# Nanobody substitutions against archaeal TATA-box-binding protein

Target, TATA-box-binding protein from Archaea (possibly a single domain): MKRINFRIENIVASANLGMELDLYTLGKKLANVEYEPEQFPGAILKLRNPRASLLLFKNGKIICTGCRTEKEVRKAINQAVAILRKAQKK

Starting nanobody, numbered sequentially along the chain, as is the target: QVQLQESGGGLVQAGGSLRLSCTASGRTSSILALGWFRQAPGKEREFVATVTLLVDTTDYADSVKGRFTISRDNAKNTVYLQMNSLKPEDTAVYYCAAKGLRNMFRLSRYDYWGQGTQVTVSS

Folding the sequences together gives this model.
């Protein structure tokens, strides 16, 4: 039987960060966060390494896209948590 | 490739209630979020409520929080907007909108729009 090779080009994952997010503050403090609540209630955080986009909701749920491996997804989510916790401290 | 059809609009007295329905047909499995917008005469269209299917999360504009509830019946590909304690300021054409994967990460972009249903709240 001929083996069919494939490559994962994108992973879309959801997660619950277990913390509430102040999307207004995040959008004001972070240049890589886009927040337009008059259009959609989520905010977009863009990461470079790994290259990922995360849709953030006030309740701490997220959708992560742009990664090609599970390791990259985990790295992106962990990086996002660190960024978000730091930004929400005063 | 998705059609959205609103129903349930009408005339109601202030303090009353209405329930809007939005039924999706076509490639409905491609829908990742559904929501409601409204547009009053002479005003810009404004966000009302959404449900984001991947994370089962509902969200509301501040002006309708506590009075409006979005819900869904997946078997019927239908989203509802229960509107209670209606005010004259709620008078508008209400539109159903949906996001697929193409625009899920583009905040202002929605892939599909319904034709709208009129809600009129008299004082």
């Amino acid at each position: 039987m001929k083996r069919i090779n494939f490559r994962i080009e994108n992973i879309v994952a959801s997660a619950n960060l277990g913390m509430e997010l102040d999307l207004y503050t995040l959008g004001k403090k972070l240049a890589n966060v886009e927040y337009e609540p008059e259009q959609f209630p989520g905010a977009i955080l863009k990461l470079r390494n790994p290259r990922a986009s995360l849709l953030l909701f006030k309740n701490g749920k997220i959708i992560c896209t742009g990664c090609r491996t599970e390791k990259e997804v985990r790295k992106a989510i962990n990086q996002a948590v660190a960024i978000l916790r730091k930004a929400q401290k005063k | 490739q998705v059609q959205l059809q609103e129903s349930g609009g009408g005339l109601v007295q202030a303090g009353g209630s209405l329930r809007l329905s939005c039924t999706a047909s076509g490639r409905t499995s491609s829908i990742l979020a559904l929501g409601w917008f409204r547009q009053a005469p002479g005003k810009e269209r404004e966000f009302v409520a959404t449900v984001t299917l991947l994370v089962d999360t509902t969200d509301y504009a501040d002006s309708v929080k506590g009075r409006f509830t979005i819900s869904r019946d997946n078997a019927k590909n239908t989203v509802y907007l229960q509107m209670n304690s209606l005010k004259p300021e709620d008078t508008a054409v209400y539109y159903c909108a949906a996001k697929g994967l193409r625009n899920m990460f583009r905040l202002s972009r929605y892939d599909y729009w319904g034709q709208g249903t009129q809600v009129t709240v008299s004082s």

All structures and outcomes described here are unverified predictions, computed rather than measured.

## Met104 to Ile and Leu107 to Val

With these CDR3 substitutions, predicted binding went down from the starting design, which remained the baseline. Ile104 rested against target Leu55, which methionine had only grazed. Leu107 had lain across target Glu34, Tyr35, Glu36, Phe40 and Ile44, and the shorter valine lost both aromatic partners. Either substitution could have caused the decline.

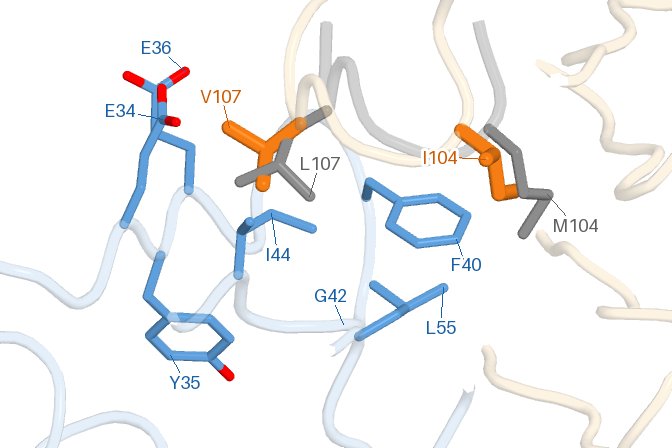
Met104 to Ile and Leu107 to Val near target Tyr35, Phe40 and Leu55, with old side chains gray, new ones orange and target residues blue. Throughout, dashed lines are the polar contacts of just the one model drawn; only those that persist from model to model count as bonds in the text.

## Val55 to Ser and Tyr110 to Gln

When this pair was introduced into the baseline, predicted binding declined sharply, and the model found no reliable placement for the nanobody. In CDR2, Val55 had nestled against target Phe57, Lys61 and Ile63, with a backbone hydrogen bond to Lys61. In CDR3, Tyr110 had hydrogen-bonded to the backbone of target Gln39. Serine plausibly suited the nonpolar patch poorly, though glutamine may have shared the blame.

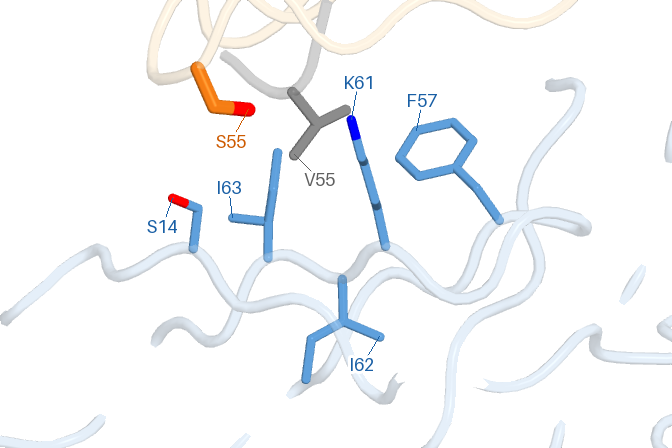
Val55 to Ser beside target Phe57, Lys61 and Ile63.

## Leu107 to Ile

This substitution left predicted binding essentially where it was, and the baseline stood. Isoleucine kept target Glu34, Glu36 and Ile44 but gave up Tyr35 and Phe40. Valine had lost the same contacts, so their loss alone probably did not explain that earlier decline.

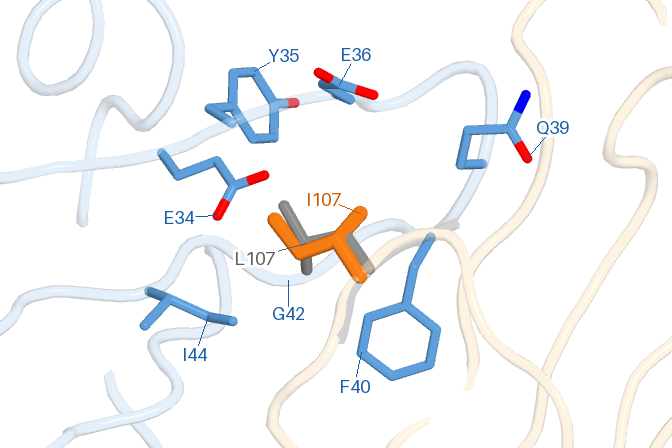
Leu107 to Ile among target Glu34, Glu36, Phe40 and Ile44.

## Leu32 to Phe and Tyr110 to Trp

The model indicated improved binding for this pair, which became the new baseline. In CDR1, Leu32 had made no lasting contact, whereas phenylalanine reached Leu55 and Ile63 on the target's strands. Trp110 preserved the hydrogen bond to the backbone of target Gln39 and added contact with Phe40. Both larger side chains covered more nonpolar surface, a likely source of the gain, but neither was tested alone.

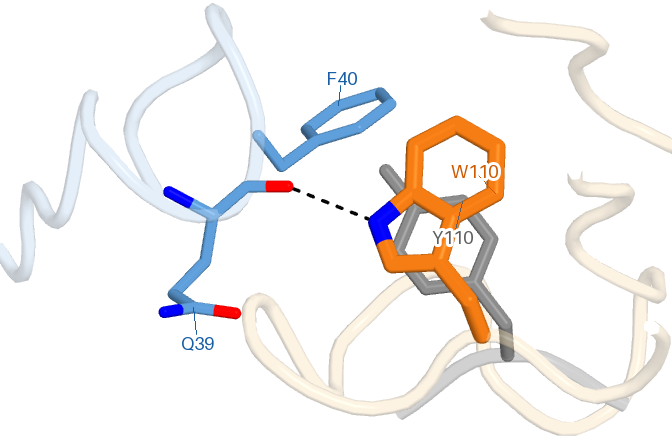
Tyr110 to Trp beside target Gln39 and Phe40.

## Phe105 to Ile and Leu107 to Ile

For this variant, binding probably deteriorated. In CDR3, Phe105 had spanned target Ile44, Ser53, Leu54, Leu55 and Thr65, and isoleucine retained only Ser53. Ile107 traded target Tyr35 for Ala43, while the binder's Met104 picked up target Val12 and Thr65. Since Ile107 had been neutral on the earlier baseline, the poor reach of the β-branched Ile105 was the likelier cause.

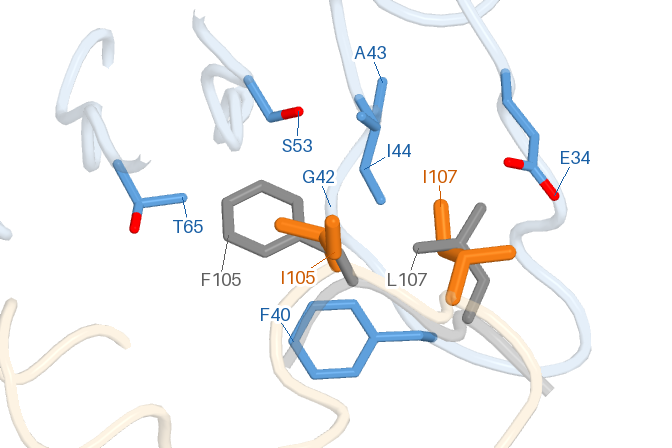
Phe105 to Ile and Leu107 to Ile near target Phe40, Ile44, Ser53 and Thr65.

## Leu54 to Ile

In the predictions, this CDR2 form performed on a par with the baseline and was not adopted. Both isomers leaned on target Ile63, suggesting that this contact tolerated either branching pattern.

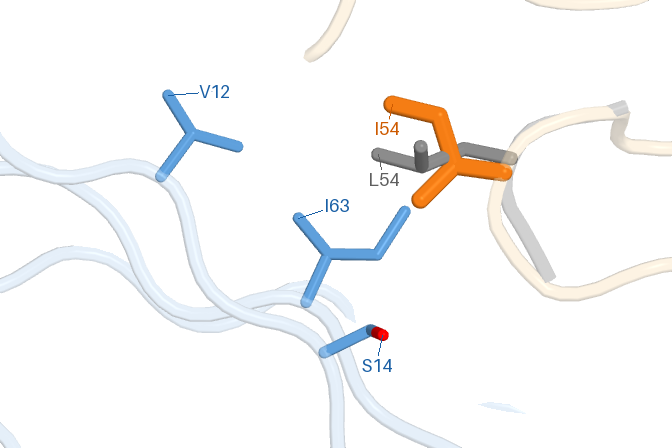
Leu54 to Ile near target Val12, Ser14 and Ile63.

## Phe32 to Met and Phe105 to Leu

Predicted binding was about flat for this pair, so the baseline stayed. Met32 only brushed target Leu55 and Ile63, where the ring had sat firmly. Leu105 lost target Leu54 and Leu55 but held Ile44, Ser53 and Thr65, more than isoleucine had managed. The contacts thinned without an evident penalty, so either both substitutions were mild or their effects offset each other.

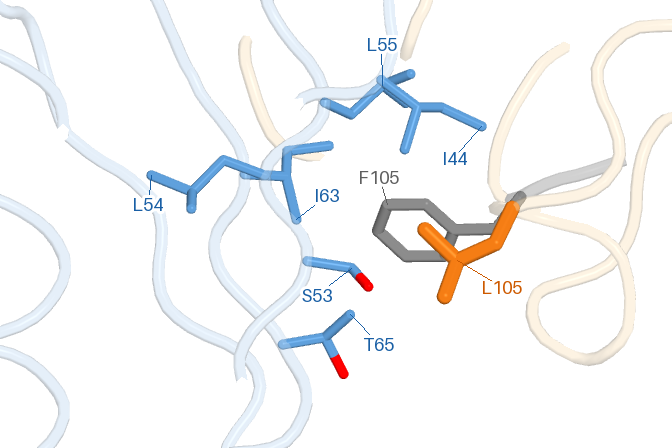
Phe105 to Leu among target Ile44, Ser53 and Thr65.

## Thr57 to Val and Phe105 to Tyr

Once these substitutions entered the baseline, modelled binding fell steeply. In CDR2, Thr57 had touched target Phe57 and hydrogen-bonded to Asn59. Valine, lacking the hydroxyl, lost that bond, although it kept Phe57 and added Lys61. Tyr105 formed a hydrogen bond to target Thr65 but left Ile44, Leu54 and Leu55.

Elsewhere, the binder's Phe47 lost target Pro41, while its Ala33 and Met104 gained target Phe40 and Thr65, respectively. Removing a useful hydroxyl and adding one to a largely nonpolar site may both have hurt.

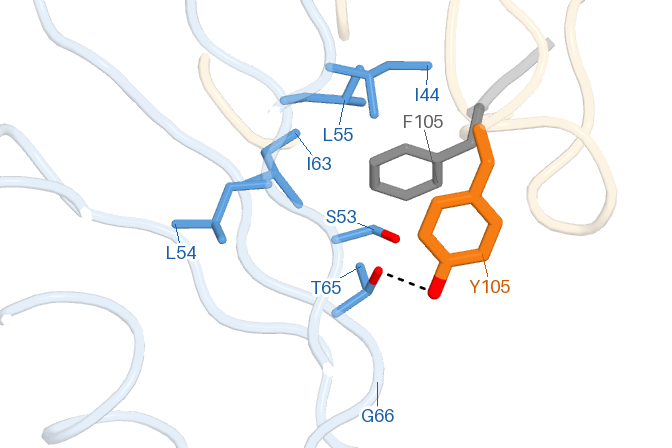
Phe105 to Tyr near target Ile44, Ser53, Leu55 and Thr65.

## Phe32 to Tyr and Phe105 to Ile

Together, these pushed predicted binding far downward. Tyr32 kept target Leu55 but lost Ile63, and Ile105 merely skimmed target Glu34, Ile44 and Ser53. New contacts from the binder's Ala33 to target Phe40, and from its Met104 to target Leu55 and Thr65, did not compensate. Ile105 again appeared to fill its site poorly, though tyrosine may also have contributed.

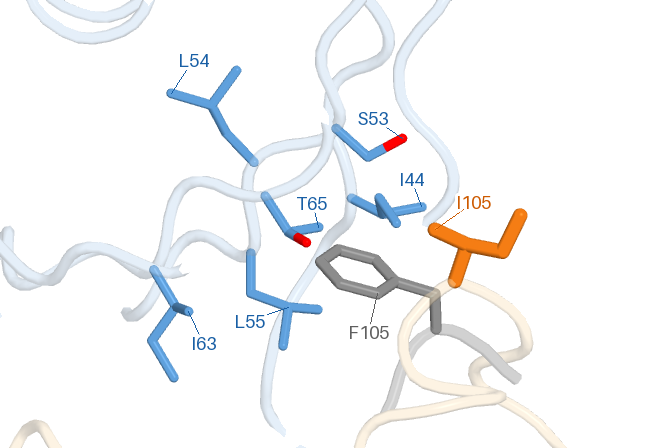
Phe105 to Ile near target Ile44, Ser53, Leu55 and Thr65.

## Thr57 to Ile and Ser108 to Gly

The model returned severely impaired binding for this pair. Like valine, Ile57 lay against target Phe57 and Lys61 with no hydrogen bond to Asn59. In CDR3, Gly108 kept little of serine's contact with target Gln39. Both designs that removed the Thr57 hydroxyl fared badly, which suggested that its bond mattered, although each carried another substitution.

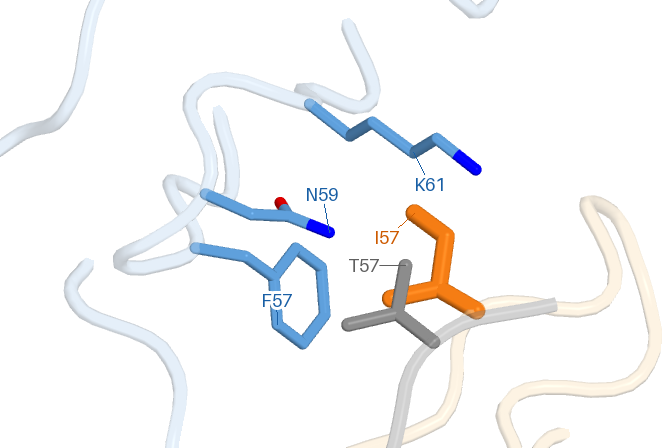
Thr57 to Ile beside target Phe57, Asn59 and Lys61.

## Val55 to Asp

For this variant, binding probably deteriorated drastically, and no credible bound arrangement emerged. Valine had fitted against target Phe57, Ile63 and Lys61, whose side chain is largely hydrocarbon. A nearby lysine might seem to invite aspartate, but burying a carboxylate in this patch was likely too costly. Here the loss could be traced to binder position 55 alone, consistent with the serine design.

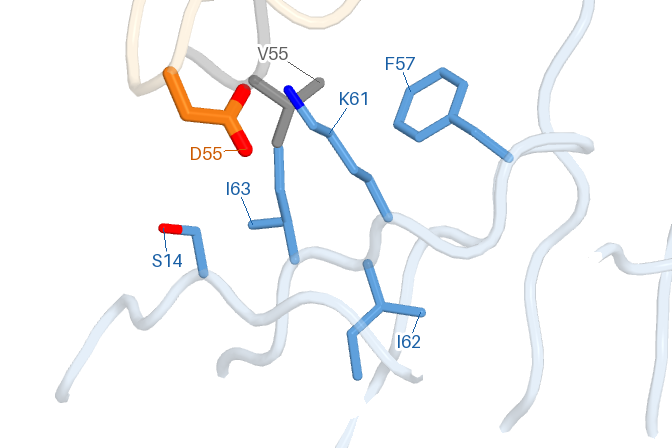
Val55 to Asp beside target Phe57, Lys61 and Ile63.

## Phe32 to Tyr and Asp59 to Gly

This form was predicted to perform far worse than the baseline. Tyr32 again touched target Leu55 without Ile63, perhaps because its hydroxyl was unwelcome on that nonpolar surface. In CDR2, Asp59 had rested against target Pro41, a contact glycine nearly abolished. Glycine may also have loosened the backbone, and the two effects could not be separated.

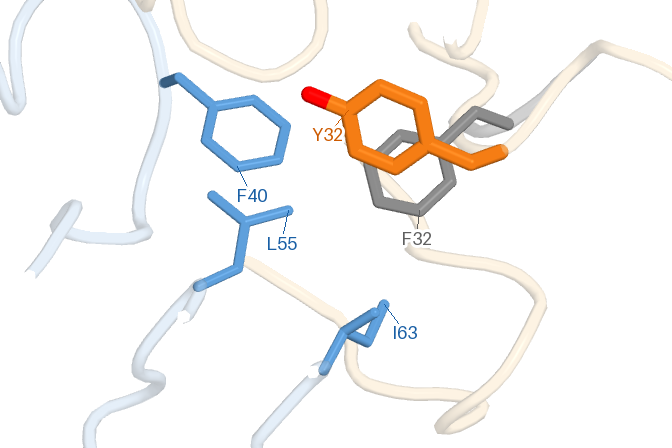
Phe32 to Tyr near target Phe40, Leu55 and Ile63.

## Thr50 to Ser

Predicted binding went up with this CDR2 substitution, and it joined the baseline. Threonine had pressed against target Pro41, while serine, a methyl group smaller, made only faint contact. The contacts did not explain the gain, although the extra room may have let the target's loop settle more comfortably.

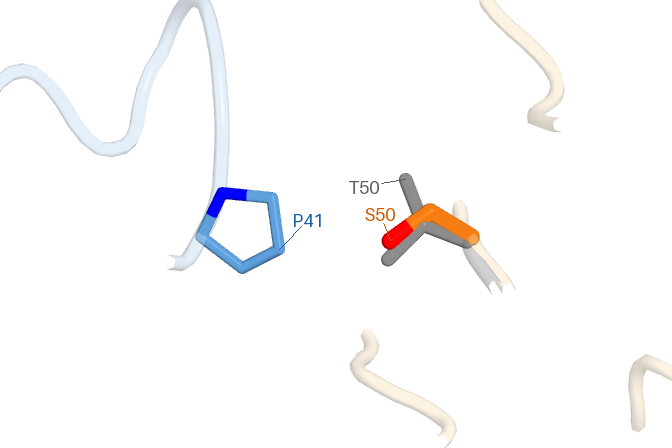
Thr50 to Ser beside target Pro41.

## Lys99 to Val and Leu107 to Tyr

With this CDR3 pair in the baseline, modelled binding declined markedly. The long Lys99 side chain had lain against target Phe40, which valine hardly reached. Tyr107 kept target Glu34, Glu36 and Ile44 and hydrogen-bonded to the Tyr35 backbone, but lost its close fit with Tyr35 and Phe40. The binder's Ala33 gained target Phe40, to no avail. Because Ile107 had shed similar contacts harmlessly, the shortened residue 99 or tyrosine's bulk seemed likelier explanations.

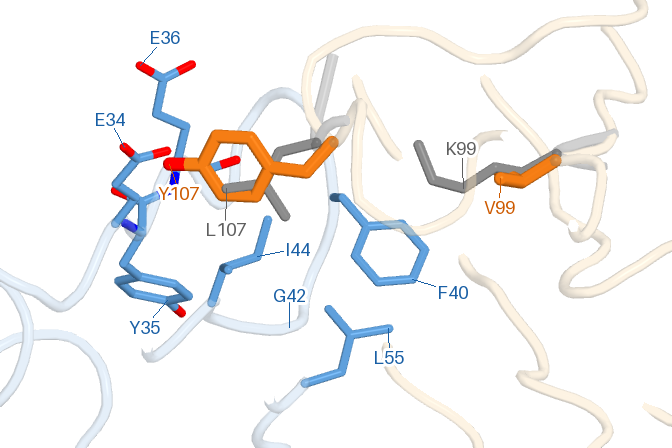
Lys99 to Val and Leu107 to Tyr near target Tyr35, Phe40 and Ile44.

## Thr52 to Ile and Leu54 to Val

These CDR2 substitutions moved predicted binding downward. Ile52 added target Phe40 to threonine's contact with Phe57, Val54 still met target Ile63, and the binder's Met104 gained target Leu55. With contacts kept or added, the interface offered no clear reason for the decline.

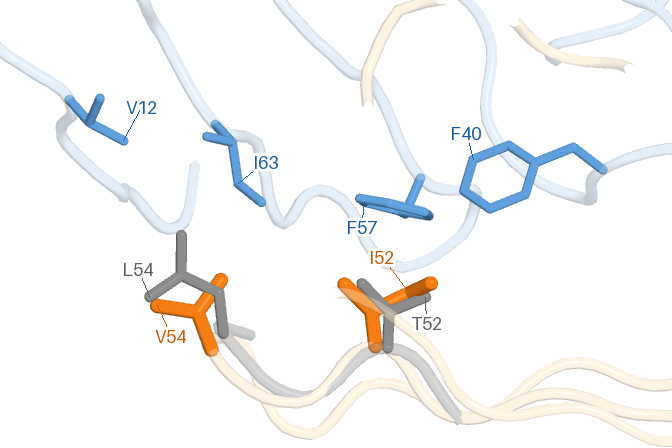
Thr52 to Ile and Leu54 to Val near target Phe40, Phe57 and Ile63.

## Gly100 to Leu and Phe105 to Leu

The model reported improved binding for this CDR3 pair, and it became the baseline. Residue 100 had no persistent target contact as either glycine or leucine. Leu105 again held target Ile44, Ser53 and Thr65 while releasing Leu54 and Leu55, and the binder's Met104 gained target Val12 and Thr65.

Leu100 may have steadied the loop, but its effect was not isolated. Met104 had made the same gains in a weaker design, so they were not sufficient on their own.

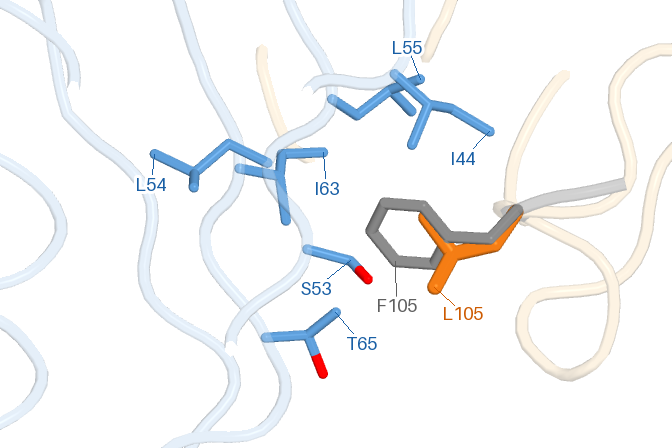
Phe105 to Leu near target Ile44, Ser53, Leu55 and Thr65.

## Thr52 to Phe

Binding probably weakened for this variant. The ring added target Phe40 and Pro41 to the existing Phe57 contact. The binder's Phe32 also reached target Phe40, its Phe37 met target Gln39, and its Phe47 formed a backbone-to-backbone hydrogen bond with target Glu38.

In CDR3, however, Met104 lost target Val12 and Thr65, and Leu107 lost target Tyr35. The bulk at position 52 may have shifted how the nanobody sat, an interpretation also compatible with the Ile52 design.

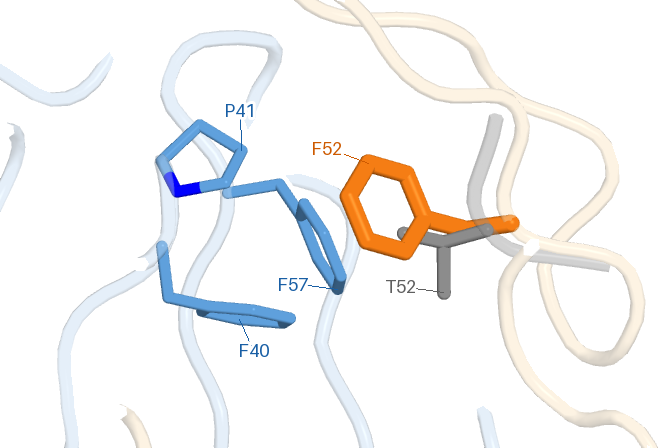
Thr52 to Phe among target Phe40, Pro41 and Phe57.

## Met104 to Thr and Ser108 to His

This form performed much worse than the baseline in the predictions. Met104 had stretched across target Val12, Ile63 and Thr65, whereas the short, polar threonine only grazed Leu55. His108 kept serine's contact with target Gln39. Lost nonpolar coverage at position 104 was the more visible cause, though histidine could not be cleared.

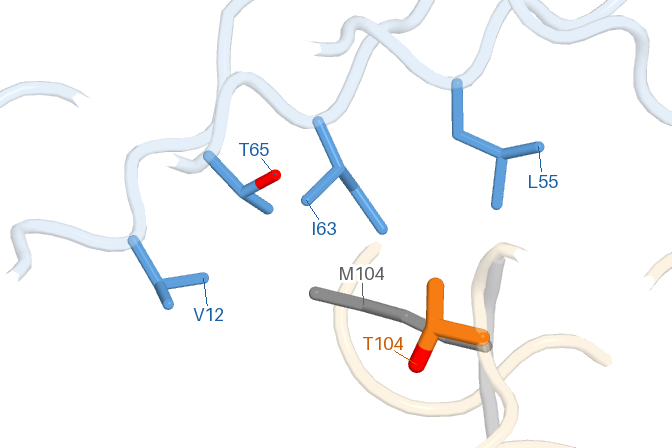
Met104 to Thr near target Val12, Leu55, Ile63 and Thr65.

## The resulting design

The best design carried Leu32 to Phe, Thr50 to Ser, Gly100 to Leu, Phe105 to Leu and Tyr110 to Trp. It was predicted to bind far better than the starting nanobody, with a confidently modelled interface.

Its sequence: QVQLQESGGGLVQAGGSLRLSCTASGRTSSIFALGWFRQAPGKEREFVASVTLLVDTTDYADSVKGRFTISRDNAKNTVYLQMNSLKPEDTAVYYCAAKLLRNMLRLSRWDYWGQGTQVTVSS

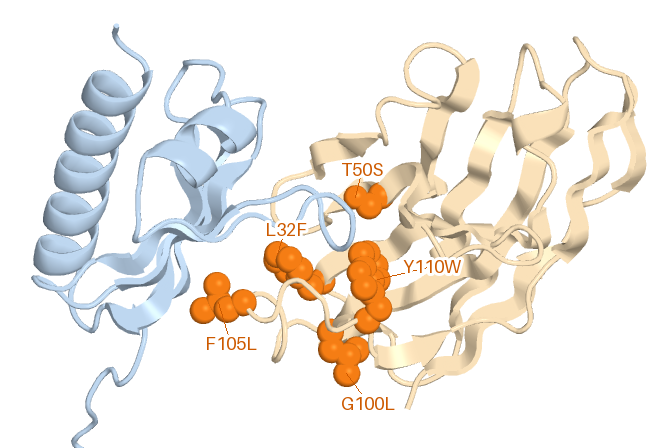
The whole final complex, with the target pale blue, the binder pale orange and side chains that differ from the start as orange spheres.

## What the predictions favored

On the target's strands, the predictions favored well-fitted nonpolar side chains. The clearest case was the binder's Val55, against target Phe57, Lys61 and Ile63. The binder's Phe32 covered target Leu55 and Ile63, the long Met104 reached Val12, Ile63 and Thr65, and Leu or Phe at binder position 105 met Ile44, Ser53 and Thr65. Leu and Ile served equally at binder positions 54 and 107.

Along the target's loop from Glu34 to Pro41, the favored binder placed Leu107, Lys99 and Trp110 around target Phe40, with Ser108 at Gln39 and Phe47 and Asp59 at Pro41. It kept hydrogen bonds from Trp110 to the target's Gln39 backbone, from Thr57 to target Asn59, and from the Val55 backbone to target Lys61. Small side chains suited binder positions 50 (Ser) and 52 (Thr), and Leu100 was retained without steady contact.

The substitutions to avoid on single-change evidence were Asp at binder position 55 and Phe at 52. Paired designs also cautioned against Ser55, Tyr32, Ile or Tyr at 105, short β-branched residues at 99 or 104, glycine at 59 or 108, and loss of the Thr57 hydroxyl. Extra contacts alone did not reliably improve predicted binding.